Mutating a minibinder against a Crp/Fnr family regulator

The target was a Crp/Fnr family transcriptional regulator from Bacteroidota.

Target sequence: MQVGLRELNVAKGHILVRQDTVCNYVYFIDKGLTRTYYLKDGKDVTDWLSAENSFACSIISFITRKPDRRIIETLEPSAIFALHYNDLEKLCSKHHDVERLYRHLVSFGLIQLQQKFDDLHFASALQRYKTLMTNNPTIIQRVPLGMIASYLGITQETLSRIRSQY

Starting binder sequence: RSKWREELEKMSPEEILVVILALMGLKYFAAQGDDEVLAELRRTDSPQVQRAIEILDADDEERRNALRLIAALYRRAARR

This is the structural model for those sequences.
């Protein structure tokens, strides 16, 4: 029964999680960058961006063990570690420190999702852009403008205007 | 470095994996600037978490040597 952490070295455009499949892994980005997105009425909607020292996961699919609409792809050549759902569950059952770490990751993730939800309703486009610039300034230079605009929940025209004012 | 070899070599494959996961989590929360979570993790009474903290806090050469050792031990276990 030998399962464990897998090391992936993949090119730009590699699909880690395909549409309508079960996400069996949580991914840690050692180098590179991933995007999580889905199609809504034929339109590409960017759900999340993950850079170095971050986790990527199709959260609904990973937790519920059911297929989900989200796709995860690399936007750069990437070095990624993958841990299978079964291995994580086994480690949590045997090691309280893994369970504690997982609780912190989930709790922090929940807080981030709530903050993003609140920002879409209460923060201006400029404030949302500034938050992204503060948290990871390199993403602005590494990700196509349209994907950034989609992530921020604004039009590409609005994003271009905001960037020109900086 | 010699301080870590004996302890790491005694660990099971699962324990080594716990060290790796702890290191990833520590890197994540450090990148997020979450000092409260980092402080809690630093108080954890777990040999695996404490080894991960020592690796994170080590100078570049010592950290590199520790990571090489961990990777070698893990690959050896994974061949089984």
């Amino acid at each position: 029964m030998q399962v464990g952490l897998r090391e992936l070295n993949v090119a730009k455009g590699h699909i880690l999680v395909r549409q309508d499949t079960v996400c069996n892994y949580v991914y840690f980005i050692d180098k590179g960058l991933t995007r999580t997105y889905y199609l809504k009425d034929g339109k590409d909607v960017t759900d999340w961006l993950s850079a170095e020292n971050s986790f990527a996961c199709s959260i609904i699919s990973f937790i519920t063990r059911k297929p989900d609409r989200r796709i995860i792809e690399t936007l750069e050549p990437s070095a990624i570690f993958a841990l299978h759902y079964n291995d994580l569950e086994k480690l949590c059952s045997k090691h309280h420190d893994v369970e504690r770490l997982y609780r912190h990751l989930v709790s922090f993730g929940l807080i981030q999702l709530q903050q993003k939800f609140d920002d879409l309703h209460f923060a201006s486009a400029l404030q949302r852009y500034k938050t992204l610039m503060t948290n990871n300034p390199t993403i602005i230079q590494r990700v196509p403008l349209g994907m950034i605009a989609s992530y921020l929940g604004i039009t590409q025209e609005t994003l271009s205007r905001i960037r020109s004012q900086y | 470095r010699s301080k870590w070899r004996e302890e790491l070599e005694k660990m099971s494959p699962e324990e080594i994996l716990v060290v790796i996961l702890a290191l990833m989590g520590l890197k994540y929360f450090a990148a997020q600037g979450d000092d409260e979570v980092l402080a809690e993790l630093r108080r954890t009474d777990s040999p695996q978490v404490q080894r991960a903290i020592e690796i994170l806090d080590a100078d570049d050469e010592e950290r590199r040597n520790a990571l090489r050792l961990i990777a070698a031990l893990y690959r050896r276990a994974a061949r089984r």

Every structure here was computed, and every binding outcome was inferred from those predictions rather than measured.

The first mutant changed the binder's Y to F at position 28, E to T at position 40 and A to N at position 77. It ranked about level with the start, which remained the working design. In helix 2, F28 lost tyrosine's hydrogen bond to target Q112 but still lay against target S54, F55, L105 and F108, suggesting that the ring mattered more than the hydroxyl. T40 gave up a salt bridge to target R103 and a hydrogen bond to H104, while N77 only grazed the target.

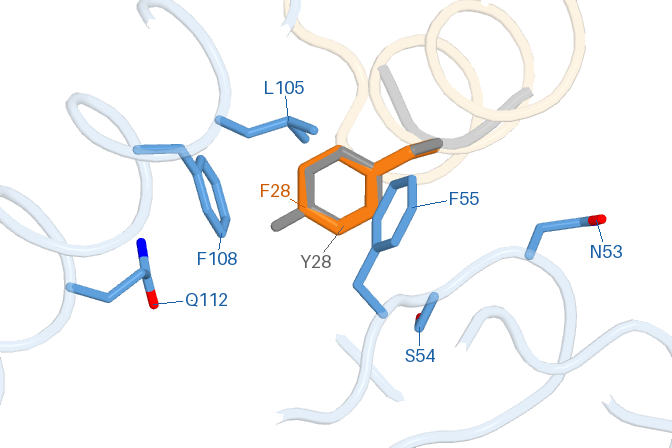
Y to F at position 28, with the old side chain gray, the new one orange, and target residues including F55, F108 and Q112 blue. The close-ups each come from a single predicted structure, whose polar contacts are dashed; the text follows the consensus of the predictions, so the two can differ.

Next came E to M at position 14, V to L at position 18 and D to R at position 34. These mutations were predicted to be tolerated, but were not kept. M14 traded a salt bridge with target K94 for packing against H95, L18 lost target V98, and R34 settled against target F108. The gains and losses may have cancelled.

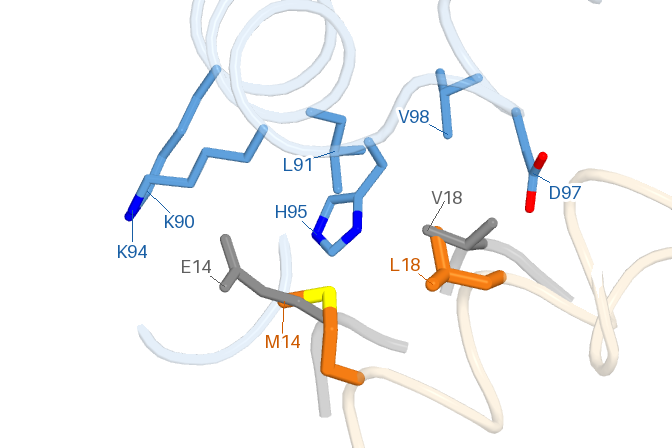
E to M at position 14 and V to L at position 18, near target L91, K94, H95 and V98.

With M to F at position 24 and E to Y at position 40, predicted affinity hardly moved, and the working design stood. Binder F24 kept methionine's contacts with target L5, F28 and F81 and added F55, so this hydrophobic patch seemed to have room for a ring. Y40 lost the salt bridge to target R103 but hydrogen-bonded to R100.

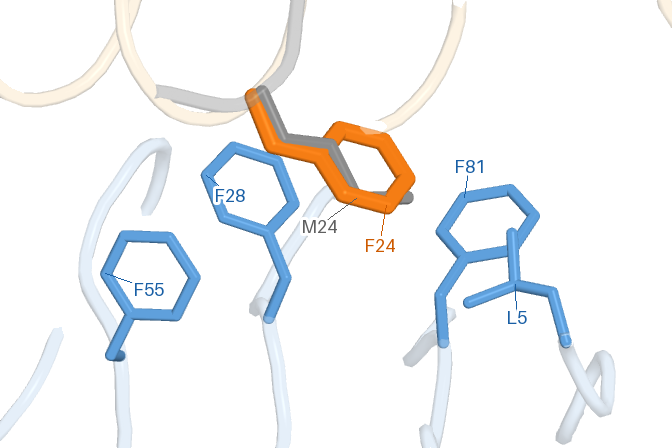
M to F at position 24, among target L5, F28, F55 and F81.

Changing T to S at position 44 and A to L at position 78 left the ranking much the same, and neither was retained. In a binder loop, S44 made a hydrogen bond to target D97, which threonine had only brushed. Position 78 stayed at the fringe of the interface. An exposed hydrogen bond competes with water, which may explain the lack of benefit.

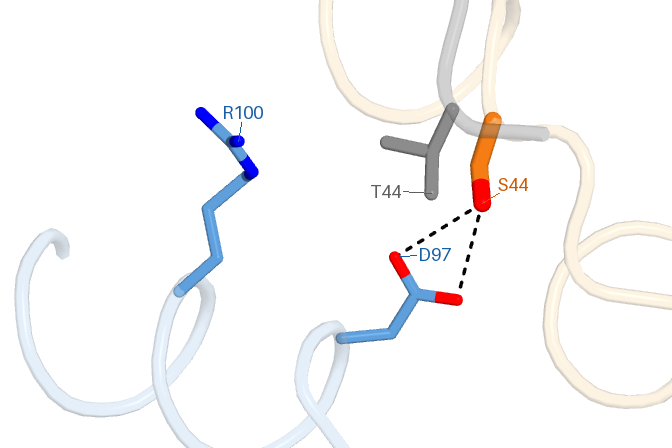
T to S at position 44, beside target D97 and R100.

The next mutant carried F to N at position 29 and Y to H at position 74. It was predicted to be tolerated, without displacing the working design. N29 abandoned the ring's contacts with target H104, L105 and F108, while H74 preserved both the packing and the backbone hydrogen bond at target L5. Binder L41 picked up target L101, perhaps offsetting some of the loss.

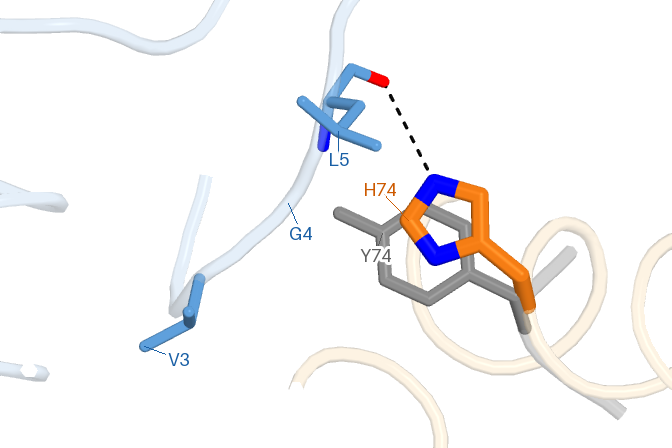
Y to H at position 74, alongside target V3, G4 and L5.

When V went to L at position 37 and S to R at position 46, predicted affinity fell, and the mutant was set aside. L37 still rested on target H104, and R46 replaced serine's hydrogen bond to target D97 with a salt bridge, also bonding to H95. Elsewhere, despite some new contacts, binder V18, L21 and M24 lost their packing against target H95, L83 and L5, respectively. The larger side chains may have shifted how helix 2 sat.

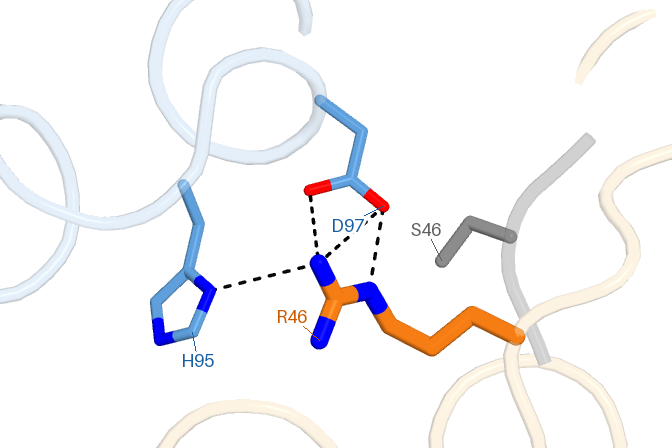
S to R at position 46, with target H95 and D97.

Then came A to G at position 22, Y to L at position 28 and E to R at position 40. This mutant ranked far lower and was dropped. L28 no longer reached target L105 or Q112. R40 lost the salt bridge to target R103 and put a positive charge near the target's arginines. Position 22 made little contact either way, but glycine tends to destabilize a helix. Any of these could have contributed.

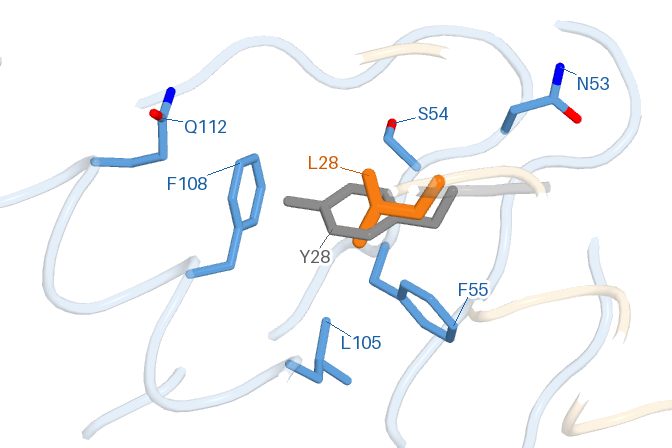
Y to L at position 28, facing target F55, L105, F108 and Q112.

With D to N at position 34 and E to D at position 40, predicted affinity rose, and this mutant became the working design. The neutral loop residue N34 packed against target F108, which aspartate had scarcely reached. In helix 3, the shorter D40 formed its salt bridge with target R100 instead of R103, and packed against H104 while keeping the hydrogen bond to it. Binder L41 also gained target L101 and H104. Helix 3 may have fitted more snugly, though neither mutation could be credited alone.

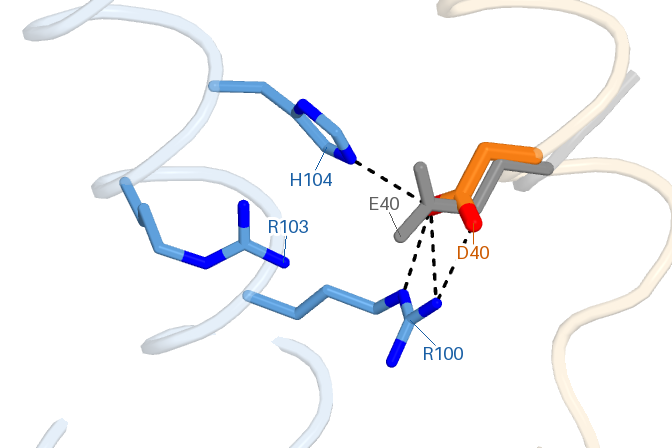
E to D at position 40, near target R100, R103 and H104.

On that background, Y to F at position 28 and E to R at position 54 left predicted affinity essentially unchanged, and were not carried forward. F28 again preserved the ring's packing, although both it and binder Q32 now lacked hydrogen bonds to target Q112. Those bonds appeared dispensable. Position 54, in helix 4, had no lasting contact with the target before or after.

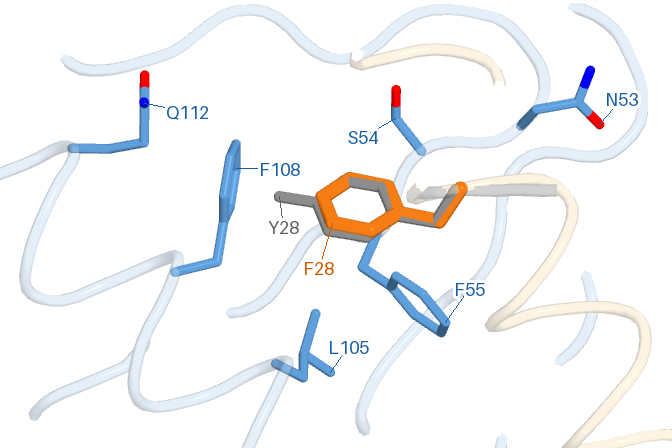
Y to F at position 28, with target S54, F55, L105, F108 and Q112.

The combination of L to Y at position 21, A to L at position 31 and D to N at position 40 was predicted to be damaging, and was discarded. Y21 reached beyond target L83 to L88, V98, L101 and L105 and bonded to the backbone of Y102, while L31 leaned on target N53. However, N40 kept only hydrogen bonds where aspartate had a salt bridge to target R100, and binder S46 lost its bond to target D97. Crowding at position 21 or the missing charge may have outweighed the extra contacts.

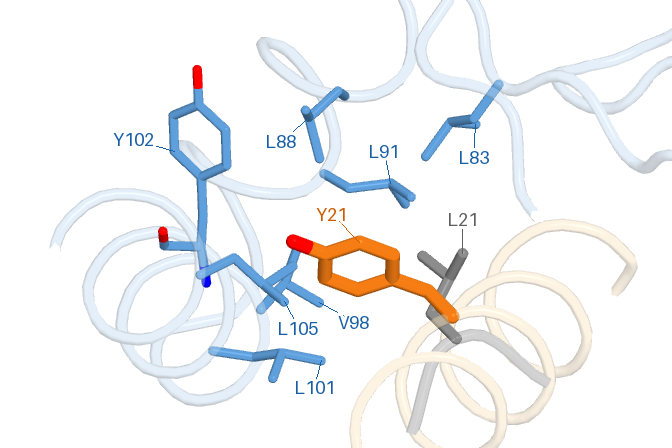
L to Y at position 21, among target L83, L88, V98, L101, Y102 and L105.

After E to D at position 14, Y to A at position 28 and D to F at position 40, predicted affinity decreased, so the working design stayed. The shorter D14 lost glutamate's salt bridge to target K94 and hydrogen bond to H95. A28 retained only target F55, and F40 lay against target R100 with no charge to pair with it. Each mutation removed interactions, so the cost may have been shared.

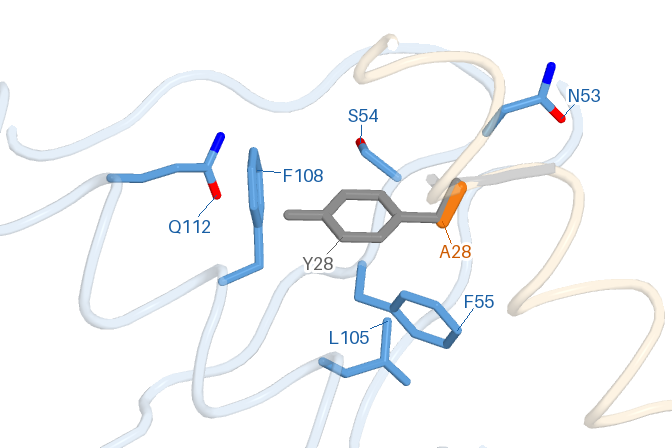
Y to A at position 28, opposite target S54, F55, L105 and F108.

A mutant with V to I at position 18 and Y to H at position 28 ranked alongside the working design and was not adopted. I18 touched target H95 and V98, as valine had. H28 held on to target F55 and F108 and found a hydrogen bond to the backbone of N53. A smaller, more polar ring could apparently serve here too.

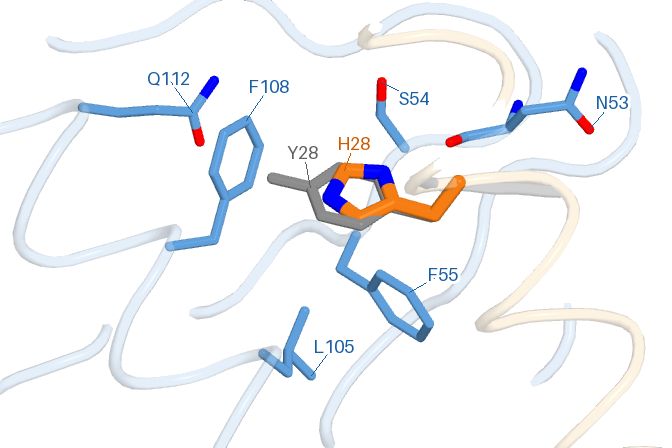
Y to H at position 28, beside target N53, F55 and F108.

Next were E to F at position 14, M to F at position 24 and R to Y at position 75. The mutant ranked lower and was left behind. F14 kept glutamate's packing but lost its bonds to target K94 and H95. In helix 5, Y75 reduced a salt bridge with target E7 to a hydrogen bond. Since binder F24 made the same contacts as when it was tolerated earlier, the lost charge pairs were the likelier cause.

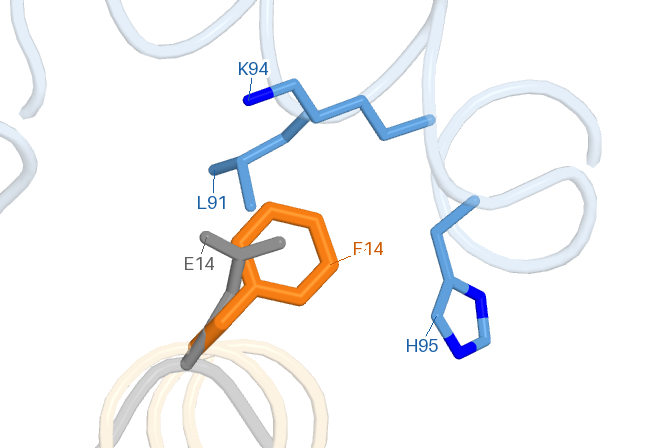
E to F at position 14, against target L91, K94 and H95.

Mutating A to S at position 31 and R to K at position 75 was predicted to be tolerated, and the working design was unchanged. S31 gained a hydrogen bond to the backbone of target N53, whereas K75, though still positive, did not maintain the salt bridge to target E7. One polar contact may have compensated for the other.

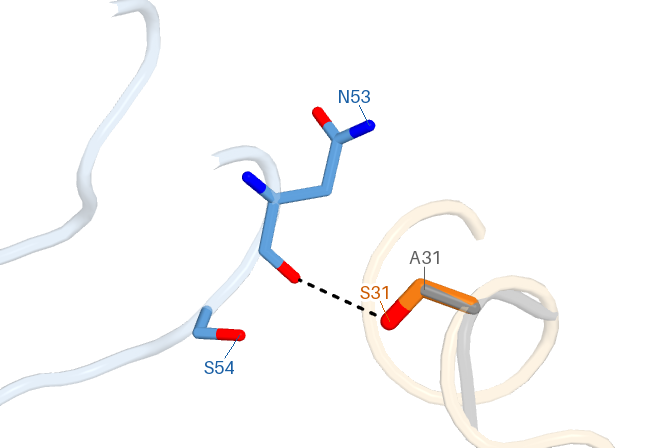
A to S at position 31, next to target N53 and S54.

With L to I at position 21, F to Y at position 29 and T to N at position 44, predicted affinity fell, and none was kept. I21 still met target L83, and N44 remained peripheral. Y29 hydrogen-bonded to the backbone of target L101 and L105, but stopped packing against L105 and F108. Binder D40 and L41 also lost their packing against target H104, so accommodating the hydroxyl may have disturbed helix 3.

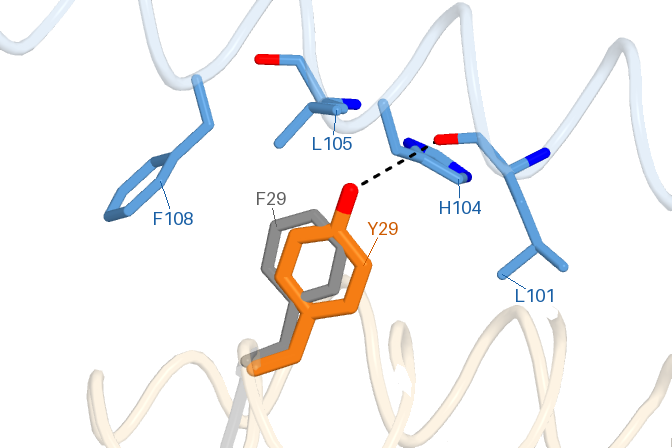
F to Y at position 29, with target L101, H104, L105 and F108.

Another mutant combined R to E at position 5, L to V at position 21 and Y to F at position 28. It was predicted to be advantageous and became the working design. Binder position 5, in helix 1, made no stable target contact in either form. V21 only skimmed target L83, where leucine had packed, and F28 kept the ring's usual packing. Around them, binder L17 gained target L83, I20 gained target L5, and M24 moved from target L5 to F55, while E14 lost target L91. Phenylalanine at position 28 had already appeared in mutants of unchanged rank, so the smaller valine may have let helix 2 resettle, but no mutation was tested alone.

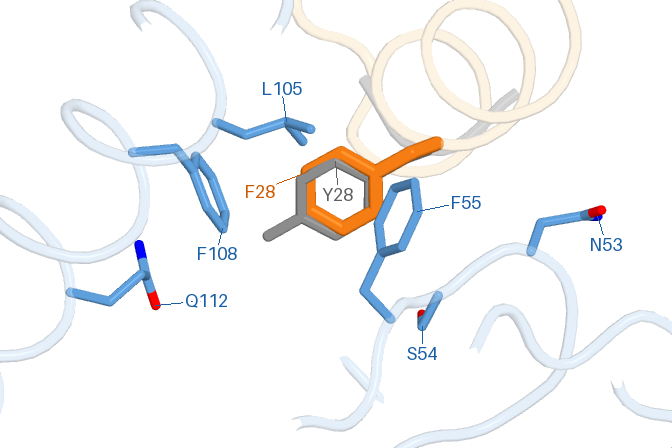
Y to F at position 28, amid target S54, F55, L105 and F108.

That mutant was the best overall, ranking far higher than the start, with a confidently predicted interface. It carried R to E at position 5, L to V at position 21, Y to F at position 28, D to N at position 34 and E to D at position 40.

Final binder sequence: RSKWEEELEKMSPEEILVVIVALMGLKFFAAQGNDEVLADLRRTDSPQVQRAIEILDADDEERRNALRLIAALYRRAARR

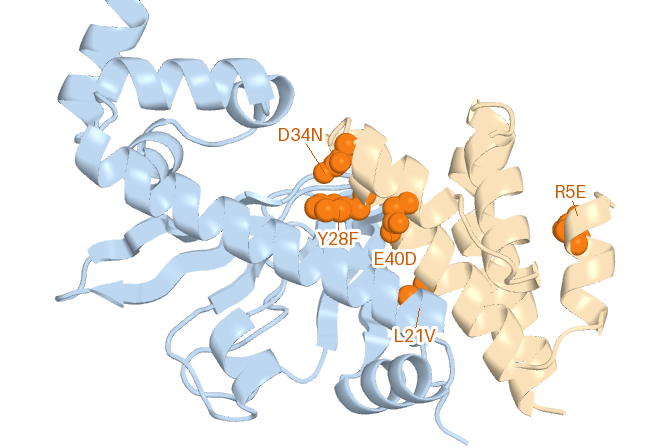
The whole final complex, with the target pale blue, the binder pale orange and the side chains that differ from the start as orange spheres.

So what did this target want? The predictions favored a hydrophobic face on binder helix 2, with L17, V18, I20 and M24 covering the target surface formed by L5, F28, F55, F81, L83, L91 and V98. They favored a ring at binder position 28, against target F55 and F108, where F, Y and H all served. The best design had a small hydrophobic residue at position 21 and phenylalanine at 29, although asparagine at 29 was tolerated. Nearby, the predictions favored neutral N34 together with a short acid at position 40 facing target R100 and H104, with binder L41 packed alongside. Binder E14, R68 and R75 paired with target K94, D30 and E7, though the pairs at 14 and 75 could each be lost without a drop in rank.

The things to avoid were less certain, because every mutant combined mutations. Lower-ranked designs had no ring at binder position 28, glycine within helix 2, tyrosine at 21 or 29, larger residues at 37 and 46 together, or aromatics replacing the charges at both 14 and 75. Others put arginine at position 40 or gave up its aspartate. Overall, the predictions seemed to favor helices that sat well against the target over side chains that simply touched more of it.